A tryptophan in a loop of the target, followed directly by an alanine and a valine, is the landmark of this binding site. Around it lie stretches of helix with both hydrophobic and polar side chains, and several lysines. The target is a eukaryotic ACB domain-containing protein, or one domain of it, and the binder is a nanobody (VHH) of 118 residues.

Target sequence: MSLAENFEAAAAEVKTFTTKPTNEDLLALYGLYKQAKEGDNTTGKPWAVQVEASAKWNAWDSNKGITKEAAMEKYIALVADLKKKYM

Starting nanobody: EVQLVESGGGLVQPGGSLRLSCTASGMILGIYAMGWYRQAPGNQRELAATINYQGSTDYADSVKGRFTISRDKNTVYLQMNSLKPEDTAVYYCHLAQGFLGERPTEYWGQGTQVTVSS

The predicted pose of the binder on its target:
């Protein structure tokens, strides 16, 4: 299967986790997913008081500079690790 | 239930300094931000400074360069330097907390008076 197909399969697999991941793990998944789909974050930083928006923005922004393909590879690896914790 | 306890307010001359503190008694859960709002008589309450669990900070333009927010565990501090009469207000500690995908829960302190006058 292609890298893109493996990436989408990993994303689908996250939906089948039997326990709810921590916020930290969810943000790590979110940041890599956004980098893989959209590339570098070019959006403005939300104010810190907007708790969820700020956390998501930082998770995405922390991946700035890696390619979409590298983000897909990192995402797939992260899902493989998280399966040990949540399946 | 979380309760917020403020301290450090008082009367100070223009140009002076005060340090406010706010301690959250109870468990802070999930992702969060803490900070300070202020309200002068006849005005709407406004956000002065905020810091989140990752250490990111934001300030109202009116206090930038004069106020510094910091955090140590469940206590947040507001260092207020170069105080002006316009900074006179009741300062309220604020906490917003929650989990991803959920509406945050907000908590407010009772307020502490800061008066800047000759």
């Amino acid at each position: 299967m292609s890298l893109a197909e493996n990436f989408e399969a990993a994303a689908a697999e996250v939906k089948t986790f039997t326990t709810k991941p921590t916020n930290e793990d969810l943000l790590a998944l979110y940041g890599l997913y956004k980098q893989a789909k959209e590339g570098d974050n070019t959006t403005g930083k939300p104010w810190a008081v907007q708790v969820e928006a700020s956390a998501k923005w930082n998770a995405w922004d922390s991946n700035k500079g890696i390619t979409k393909e590298a983000a897909m590879e990192k995402y797939i690896a992260l899902v493989a690790d998280l399966k040990k914790k949540y399946m | 239930e979380v309760q917020l306890v403020e301290s450090g307010g008082g009367l100070v001359q223009p140009g002076g300094s005060l340090r406010l503190s706010c301690t959250a008694s109870g468990m802070i859960l999930g992702i969060y931000a803490m900070g300070w709002y202020r309200q002068a008589p006849g005005n709407q309450r406004e956000l002065a400074a905020t810091i989140n669990y990752q250490g990111s900070t934001d300030y109202a333009d009116s206090v930038k360069g004069r106020f510094t927010i910091s955090r140590d565990k469940n206590t947040v501090y507001l260092q207020m330097n170069s105080l002006k009469p316009e900074d006179t207000a009741v300062y309220y500690c604020h906490l917003a907390q929650g989990f991803l995908g959920e509406r945050p829960t907000e908590y407010w302190g009772q307020g502490t008076q800061v008066t800047v006058s000759s």

Residues are numbered sequentially along each chain, not by an antibody scheme. The binding verdicts come from modelled complexes, so structures and outcomes alike were computed, never measured.

In the starting model, the nanobody's CDR2 and framework residue L47 met the target's K45 to V49 loop, and CDR2 continued along the helix carrying target S54, A55 and N58. CDR3 reached target K20, N23, L26, L27 and E52, while I31 of CDR1 lay against target N23, V51 and E52. Each candidate was a single mutation of the current lead, the best design up to that point, beginning with the starting nanobody.

The first candidate was Y53W in CDR2, where the tyrosine rested against target A55. On a quick pass, the mutation seemed to hurt predicted binding, and it was set aside. The tryptophan still lay against A55 but found no new partner, and the binder's I31 lost its contact with target N23. The larger ring may have nudged the neighbouring CDR1 loop without offering anything in return.

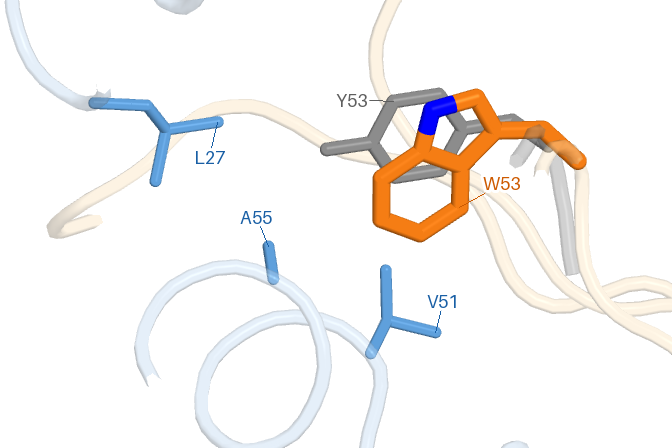
Y53W beside target L27, V51 and A55, with the old side chain in gray, the new one in orange and the target's residues in blue. The close-ups each come from a single predicted structure, whose polar contacts are dashed; some don't hold up in repeat predictions, and the text doesn't count them.

D58G removed a CDR2 side chain that leaned on target W47 and hydrogen-bonded to the backbone of target A48. The call was that predicted binding fell sharply. The complex could no longer be modelled with confidence, so there were no new contacts to read. Glycine can supply neither of the aspartate's side-chain interactions, and their loss probably loosened the hold on the target loop.

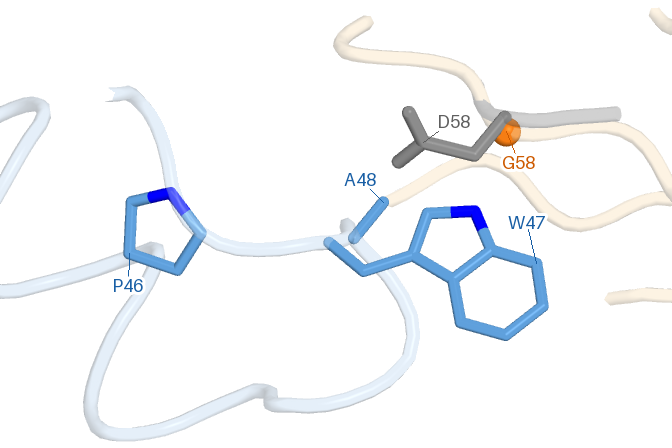
D58G with target P46, W47 and A48.

D58E kept the negative charge at that same contact with target W47 and A48, while lengthening the side chain by a carbon. Next to the current lead, this variant was predicted to bind far worse. It too lacked a reliable placement on the target. Charge alone was evidently not enough, perhaps because a hydrogen bond to a backbone leaves little freedom in where the polar group can sit.

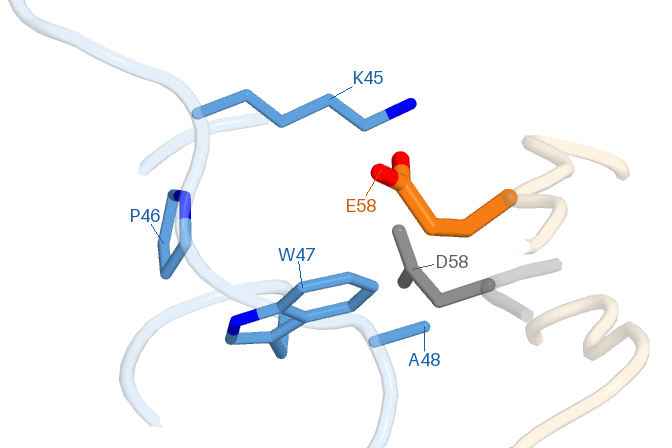
D58E with target K45, P46, W47 and A48.

In CDR3, L100I altered a leucine that nestled among target N23, L26, L27 and E52 and made a hydrogen bond to N23 through its own backbone. This mutation appeared to help predicted binding, and the candidate became the current lead. Isoleucine kept the same partners, while the binder's I31 slipped away from target N23, so the contacts did not explain the gain. Isoleucine branches closer to the backbone than leucine does, which may have steadied the loop or suited the shape of this hydrophobic patch.

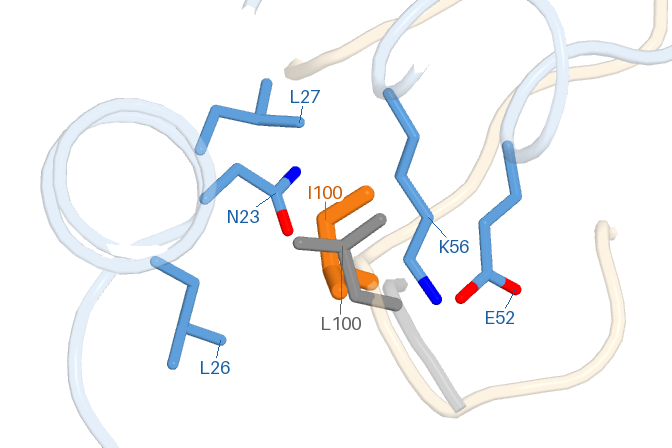
L100I among target N23, L26, L27, E52 and K56.

A33F put an aromatic ring in CDR1, in place of an alanine that only grazed target A48, V49 and V51. Predicted binding came out far down, and the model gave no trustworthy arrangement of the two proteins. A lightly contacting alanine can mark either an empty space worth filling or a spot where the surfaces already sit close. This result suggested the second, with too little room for a ring.

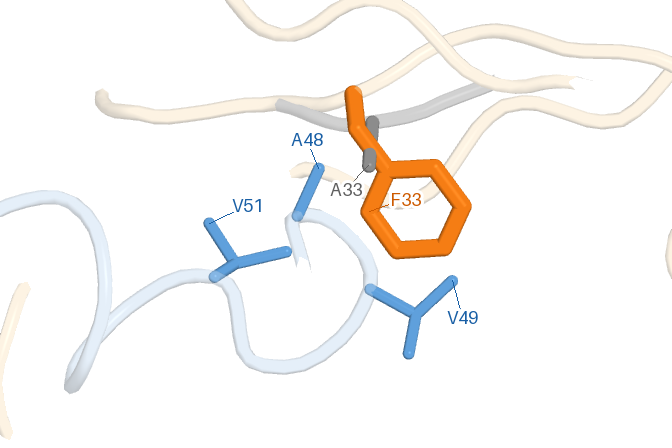
A33F facing target A48, V49 and V51.

P104L changed a CDR3 proline that just brushed target V51. Compared with the current lead, the variant was predicted to bind far better, and it took over as lead, carrying L100I/P104L. The leucine made full contact with V51, and several other binder residues shifted. Y53 also reached V51, N52 gained a hydrogen bond to the backbone of target A48, and I31 recovered target N23 while giving up a contact with target A55. A longer hydrophobic side chain probably covered the valine better, and removing the proline's backbone constraint may have let the interface settle.

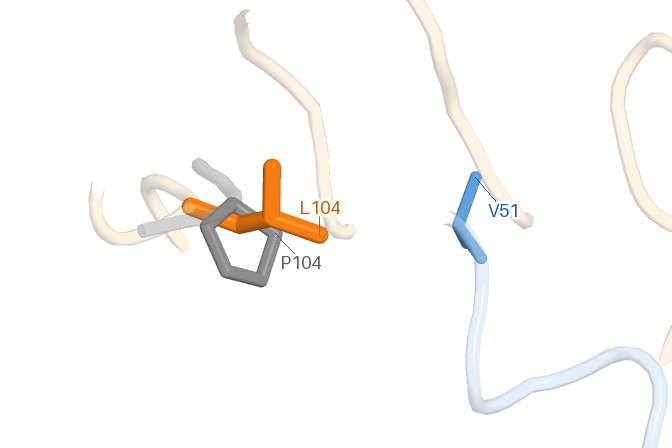
P104L next to target V51.

A33R returned to the CDR1 alanine at the edge of target A48, V49 and V51, this time with a long, flexible, positive side chain. At a glance, it seemed to do great harm to predicted binding. No dependable pose emerged. Arginine and phenylalanine have very different chemistry but share bulk, so crowding was the simplest explanation for both, and these nonpolar target side chains offered no partner for a charge.

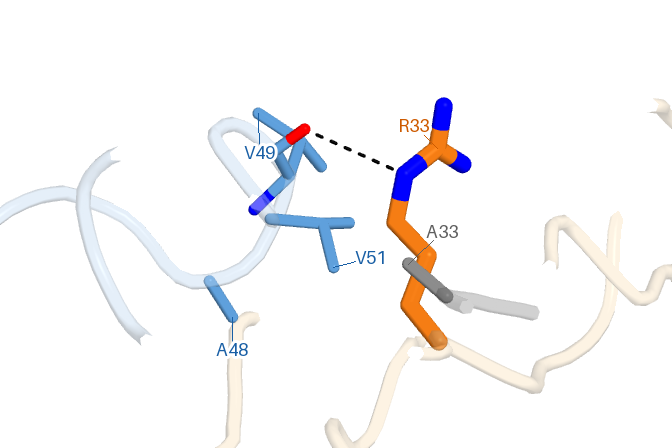
A33R facing target A48, V49 and V51.

Nearby in CDR1, I31Y replaced the isoleucine that sat against target N23, V51 and E52. The verdict was a steep drop in predicted binding, with the nanobody's position on the target left uncertain. The isoleucine bridged separate helices of the target, and a long, flat tyrosine may not have fitted where a compact branched side chain did.

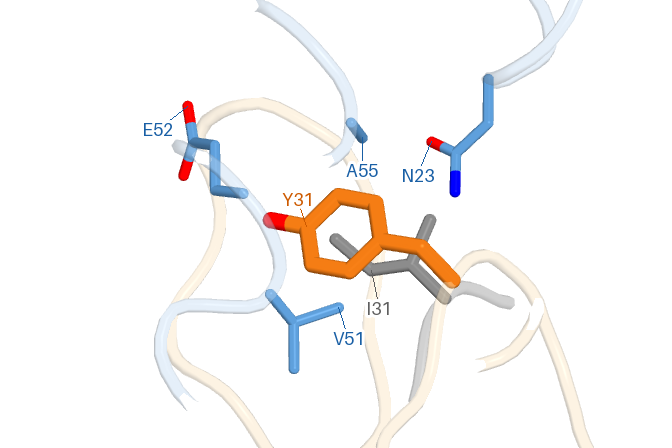
I31Y with target N23, V51, E52 and A55.

Y59R exchanged a CDR2 tyrosine that had only a glancing contact with target W47. Beside the current lead, the variant was predicted to bind about equally well, and the lead stayed as it was. The arginine remained just as marginal to W47. Arginine can stack favourably on a tryptophan ring, but that takes close approach, and this position was probably too peripheral for its chemistry to matter much.

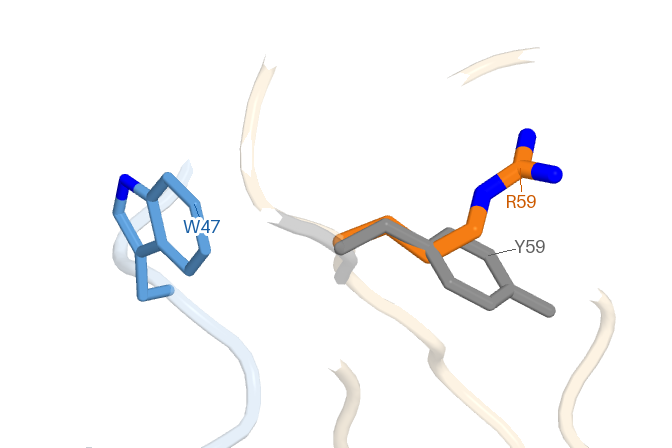
Y59R near target W47.

D58E was then tried on the L100I/P104L lead, where the aspartate still touched target W47 and bonded to the backbone of target A48. It again appeared to hurt predicted binding badly. This time the model could be read, and the glutamate kept the aspartate's interactions. However, binder L47 lost contact with target W47, and binder N52 no longer rested on target A48. The longer side chain seemed to hold its place at its neighbours' expense, which showed why a mutation should be judged across the whole interface.

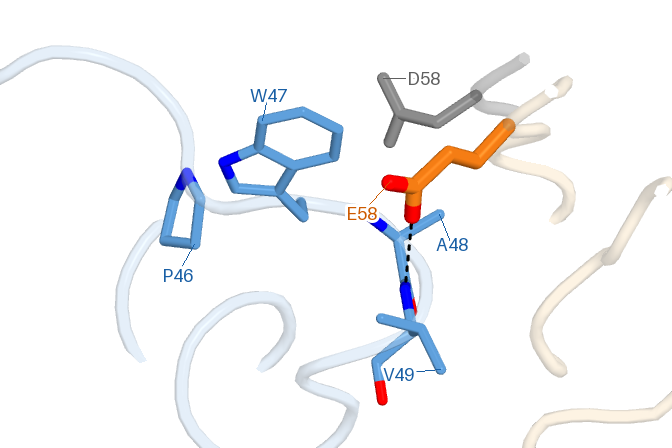
D58E with target P46, W47, A48 and V49.

E102D shortened the CDR3 glutamate that formed a salt bridge with target K20. Here the call was that predicted binding went down, and the mutation was dropped. The salt bridge was gone, and the aspartate merely skimmed target E52. It apparently had the charge for the lysine but lacked the reach.

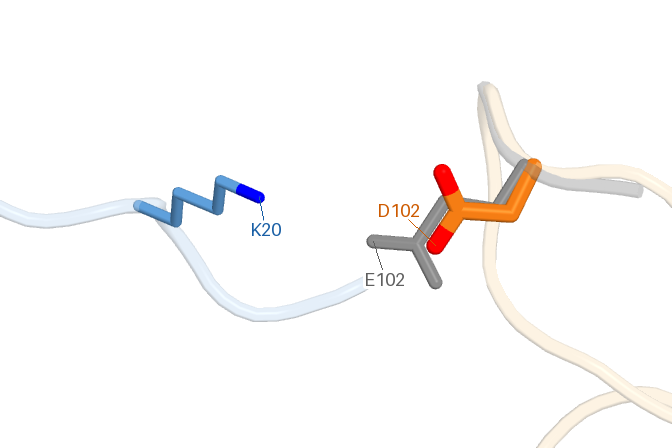
E102D near target K20.

D58N swapped the acid that met target W47 and the A48 backbone for an amide of nearly the same size and shape. Set against the current lead, it was predicted to bind about as well, and the aspartate was retained. Asparagine reproduced both the contact with W47 and the hydrogen bond. The negative charge therefore looked dispensable, and what the position seemed to need was a polar group at this particular distance from the binder's backbone.

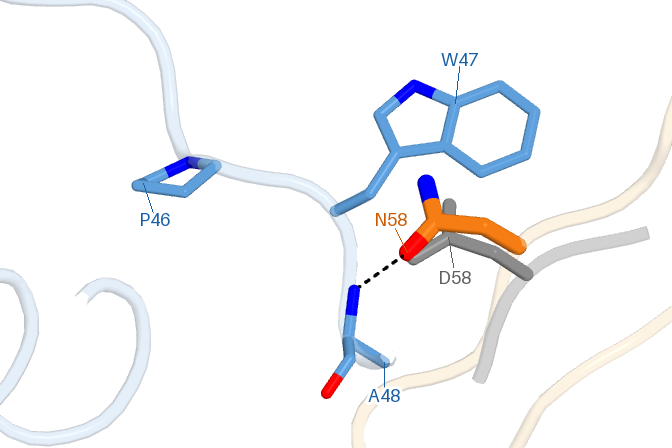
D58N with target P46, W47 and A48.

D58L gave the same position, with its W47 contact and its bond to the target's A48 backbone, a similarly branched but wholly nonpolar side chain. A first look suggested heavy damage to predicted binding, and the model failed to settle on a convincing complex. Leucine might seem a natural neighbour for tryptophan, but its side chain cannot form a hydrogen bond. Together with the glycine, glutamate and asparagine results, this pointed to a need for both short length and polarity.

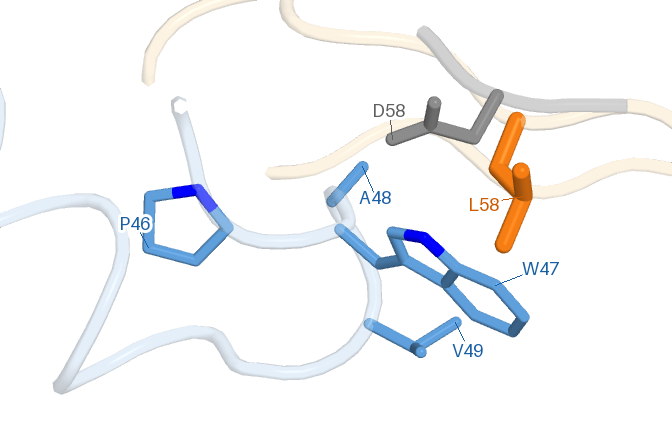
D58L with target P46, W47, A48 and V49.

Y53N put a small polar residue in place of the CDR2 tyrosine, which in the current lead lay across target V51 and A55. Predicted binding was down by a wide margin. The asparagine made no lasting contact with the target, and binder I31 again lost target N23. Since tryptophan had also fallen short on the starting design, tyrosine looked like the best fit of those tried, large enough to cover the hydrophobic surface without disturbing CDR1.

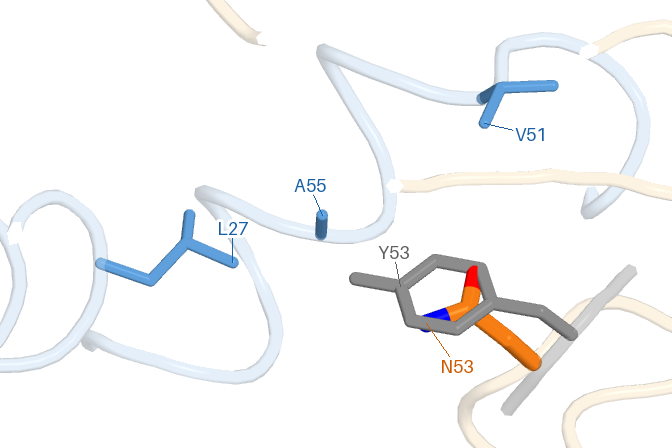
Y53N beside target L27, V51 and A55.

G30S added a small side chain to a CDR1 glycine that was only faintly in touch with target N23. Relative to the current lead, the variant was predicted to bind far worse, and its docking was too uncertain to interpret. The glycine's slight contact did not account for so large an effect. Glycine can adopt backbone angles that other residues resist, so it may have been shaping the loop that presented binder I31.

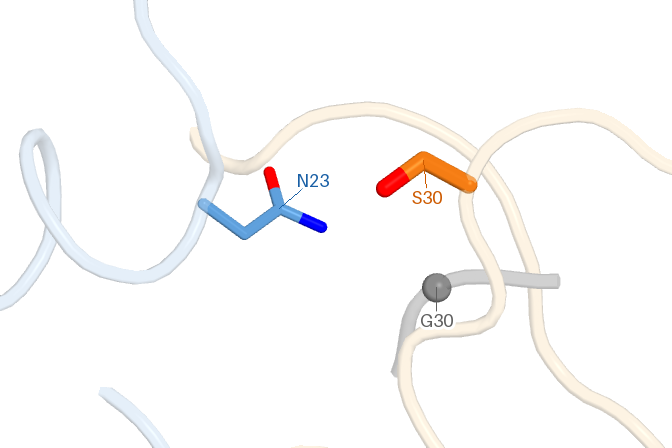
G30S near target N23.

I100L restored the original CDR3 leucine, now alongside L104. In the current lead, the isoleucine sat among target N23, L26, L27 and E52, and its backbone bonded to both K20 and N23. The reversion seemed to hurt predicted binding greatly, so isoleucine stayed. Leucine kept the side-chain contacts and the bond to N23 but lost the bond to K20. Isoleucine had now come out ahead in both backgrounds, consistent with the idea that its branching helped to position the CDR3 backbone.

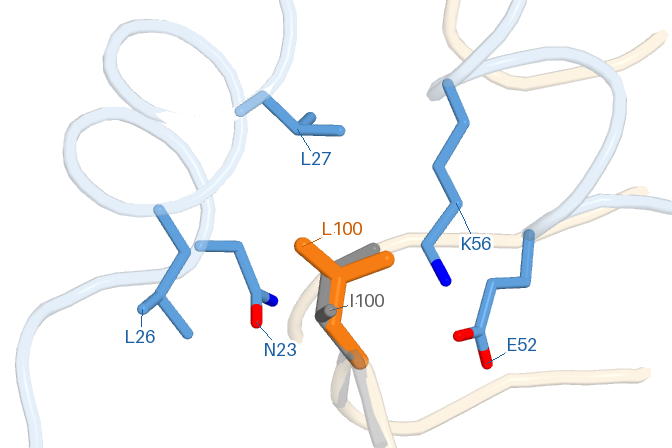
I100L among target N23, L26, L27, E52 and K56.

E102Y replaced the CDR3 glutamate, the salt-bridge partner of target K20, with an uncharged aromatic residue. The call on predicted binding was flat, and the lead kept its glutamate. The tyrosine lay against K20, apparently making up for the lost salt bridge with surface contact. Lysine has a long hydrocarbon stem as well as a charged tip, so it can accept either kind of partner. Read with E102D, this suggested that reaching K20 mattered more than carrying a negative charge.

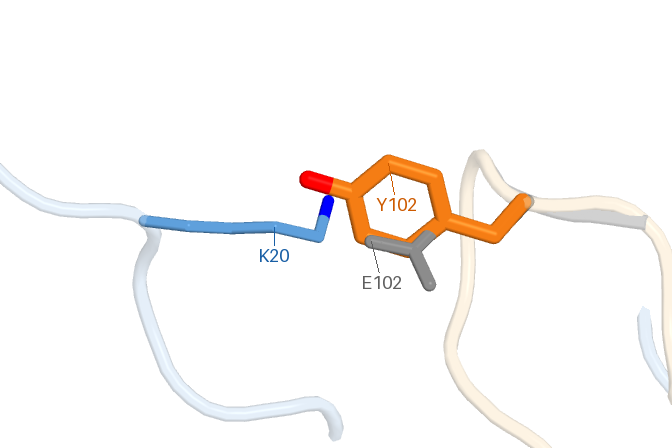
E102Y near target K20.

S56D introduced an acid in CDR2, where the serine hydrogen-bonded to target K45. Next to the current lead, this variant was predicted to bind better, and it became the lead, carrying S56D/L100I/P104L. The aspartate formed a salt bridge with K45 and added hydrogen bonds to target S54 and N58. A short carboxylate probably suited this spot because it could pair with the lysine in the loop while accepting bonds from polar side chains on the adjoining helix.

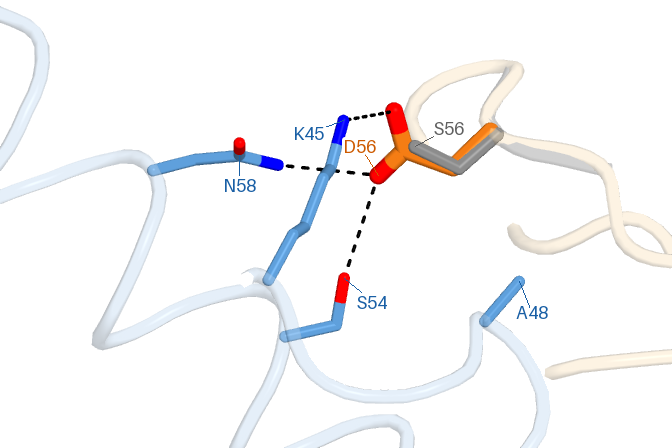
S56D with target K45, A48, S54 and N58.

Q54S trimmed a CDR2 glutamine that rested on target A55 and hydrogen-bonded to target N58. It appeared to weaken predicted binding severely and was not carried forward. Serine kept the bond to N58 but lost the contact with A55. Binder T50 also came away from target A48, and binder Y53 from target V51, although binder F99 gained a contact with target N23. The glutamine's length seemed to help seat CDR2 as a whole, something the hydrogen bond alone could not do.

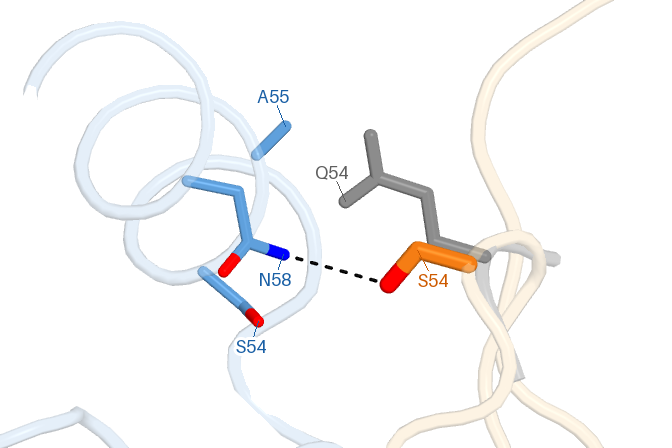
Q54S with target S54, A55 and N58.

The best design overall was S56D/L100I/P104L. It was predicted to bind far better than the starting nanobody, and its interface was modelled with confidence.

Final nanobody: EVQLVESGGGLVQPGGSLRLSCTASGMILGIYAMGWYRQAPGNQRELAATINYQGDTDYADSVKGRFTISRDKNTVYLQMNSLKPEDTAVYYCHLAQGFIGERLTEYWGQGTQVTVSS

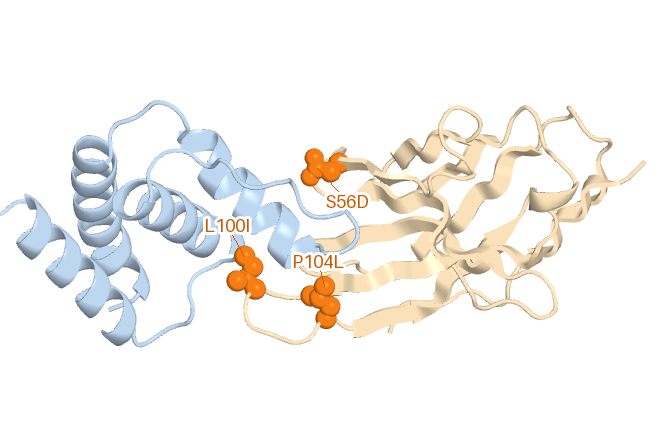
The whole final complex, with the target in pale blue, the binder in pale orange and the side chains that differ from the start as orange spheres.

Taken together, the predictions favoured a binder that covered the target's hydrophobic patches with closely sized side chains. Isoleucine was preferred to leucine at binder position 100, against target N23, L26, L27 and E52. Target V51 was best served by binder L104, Y53 and I31 together. Binder L47 and T50 lay along the target's tryptophan loop, N52 bonded to target A48 and S54, and the G101 backbone bonded to target E52, though none of these binder positions was tested by mutation.

At the polar contacts, the predictions favoured particular lengths. Binder position 58 needed a short hydrogen-bonding side chain, aspartate or asparagine, beside target W47 and the A48 backbone. Position 56 did better with an aspartate linking target K45, S54 and N58, and position 54 with a glutamine spanning target A55 and N58. Position 102 needed enough reach to meet target K20, which glutamate and tyrosine both had, while position 59 tolerated tyrosine or arginine. The changes the models disfavoured were added bulk at binder G30, I31 and A33, a larger ring or a small polar residue at Y53, shorter side chains at Q54 and E102, and a longer, nonpolar or missing side chain at D58.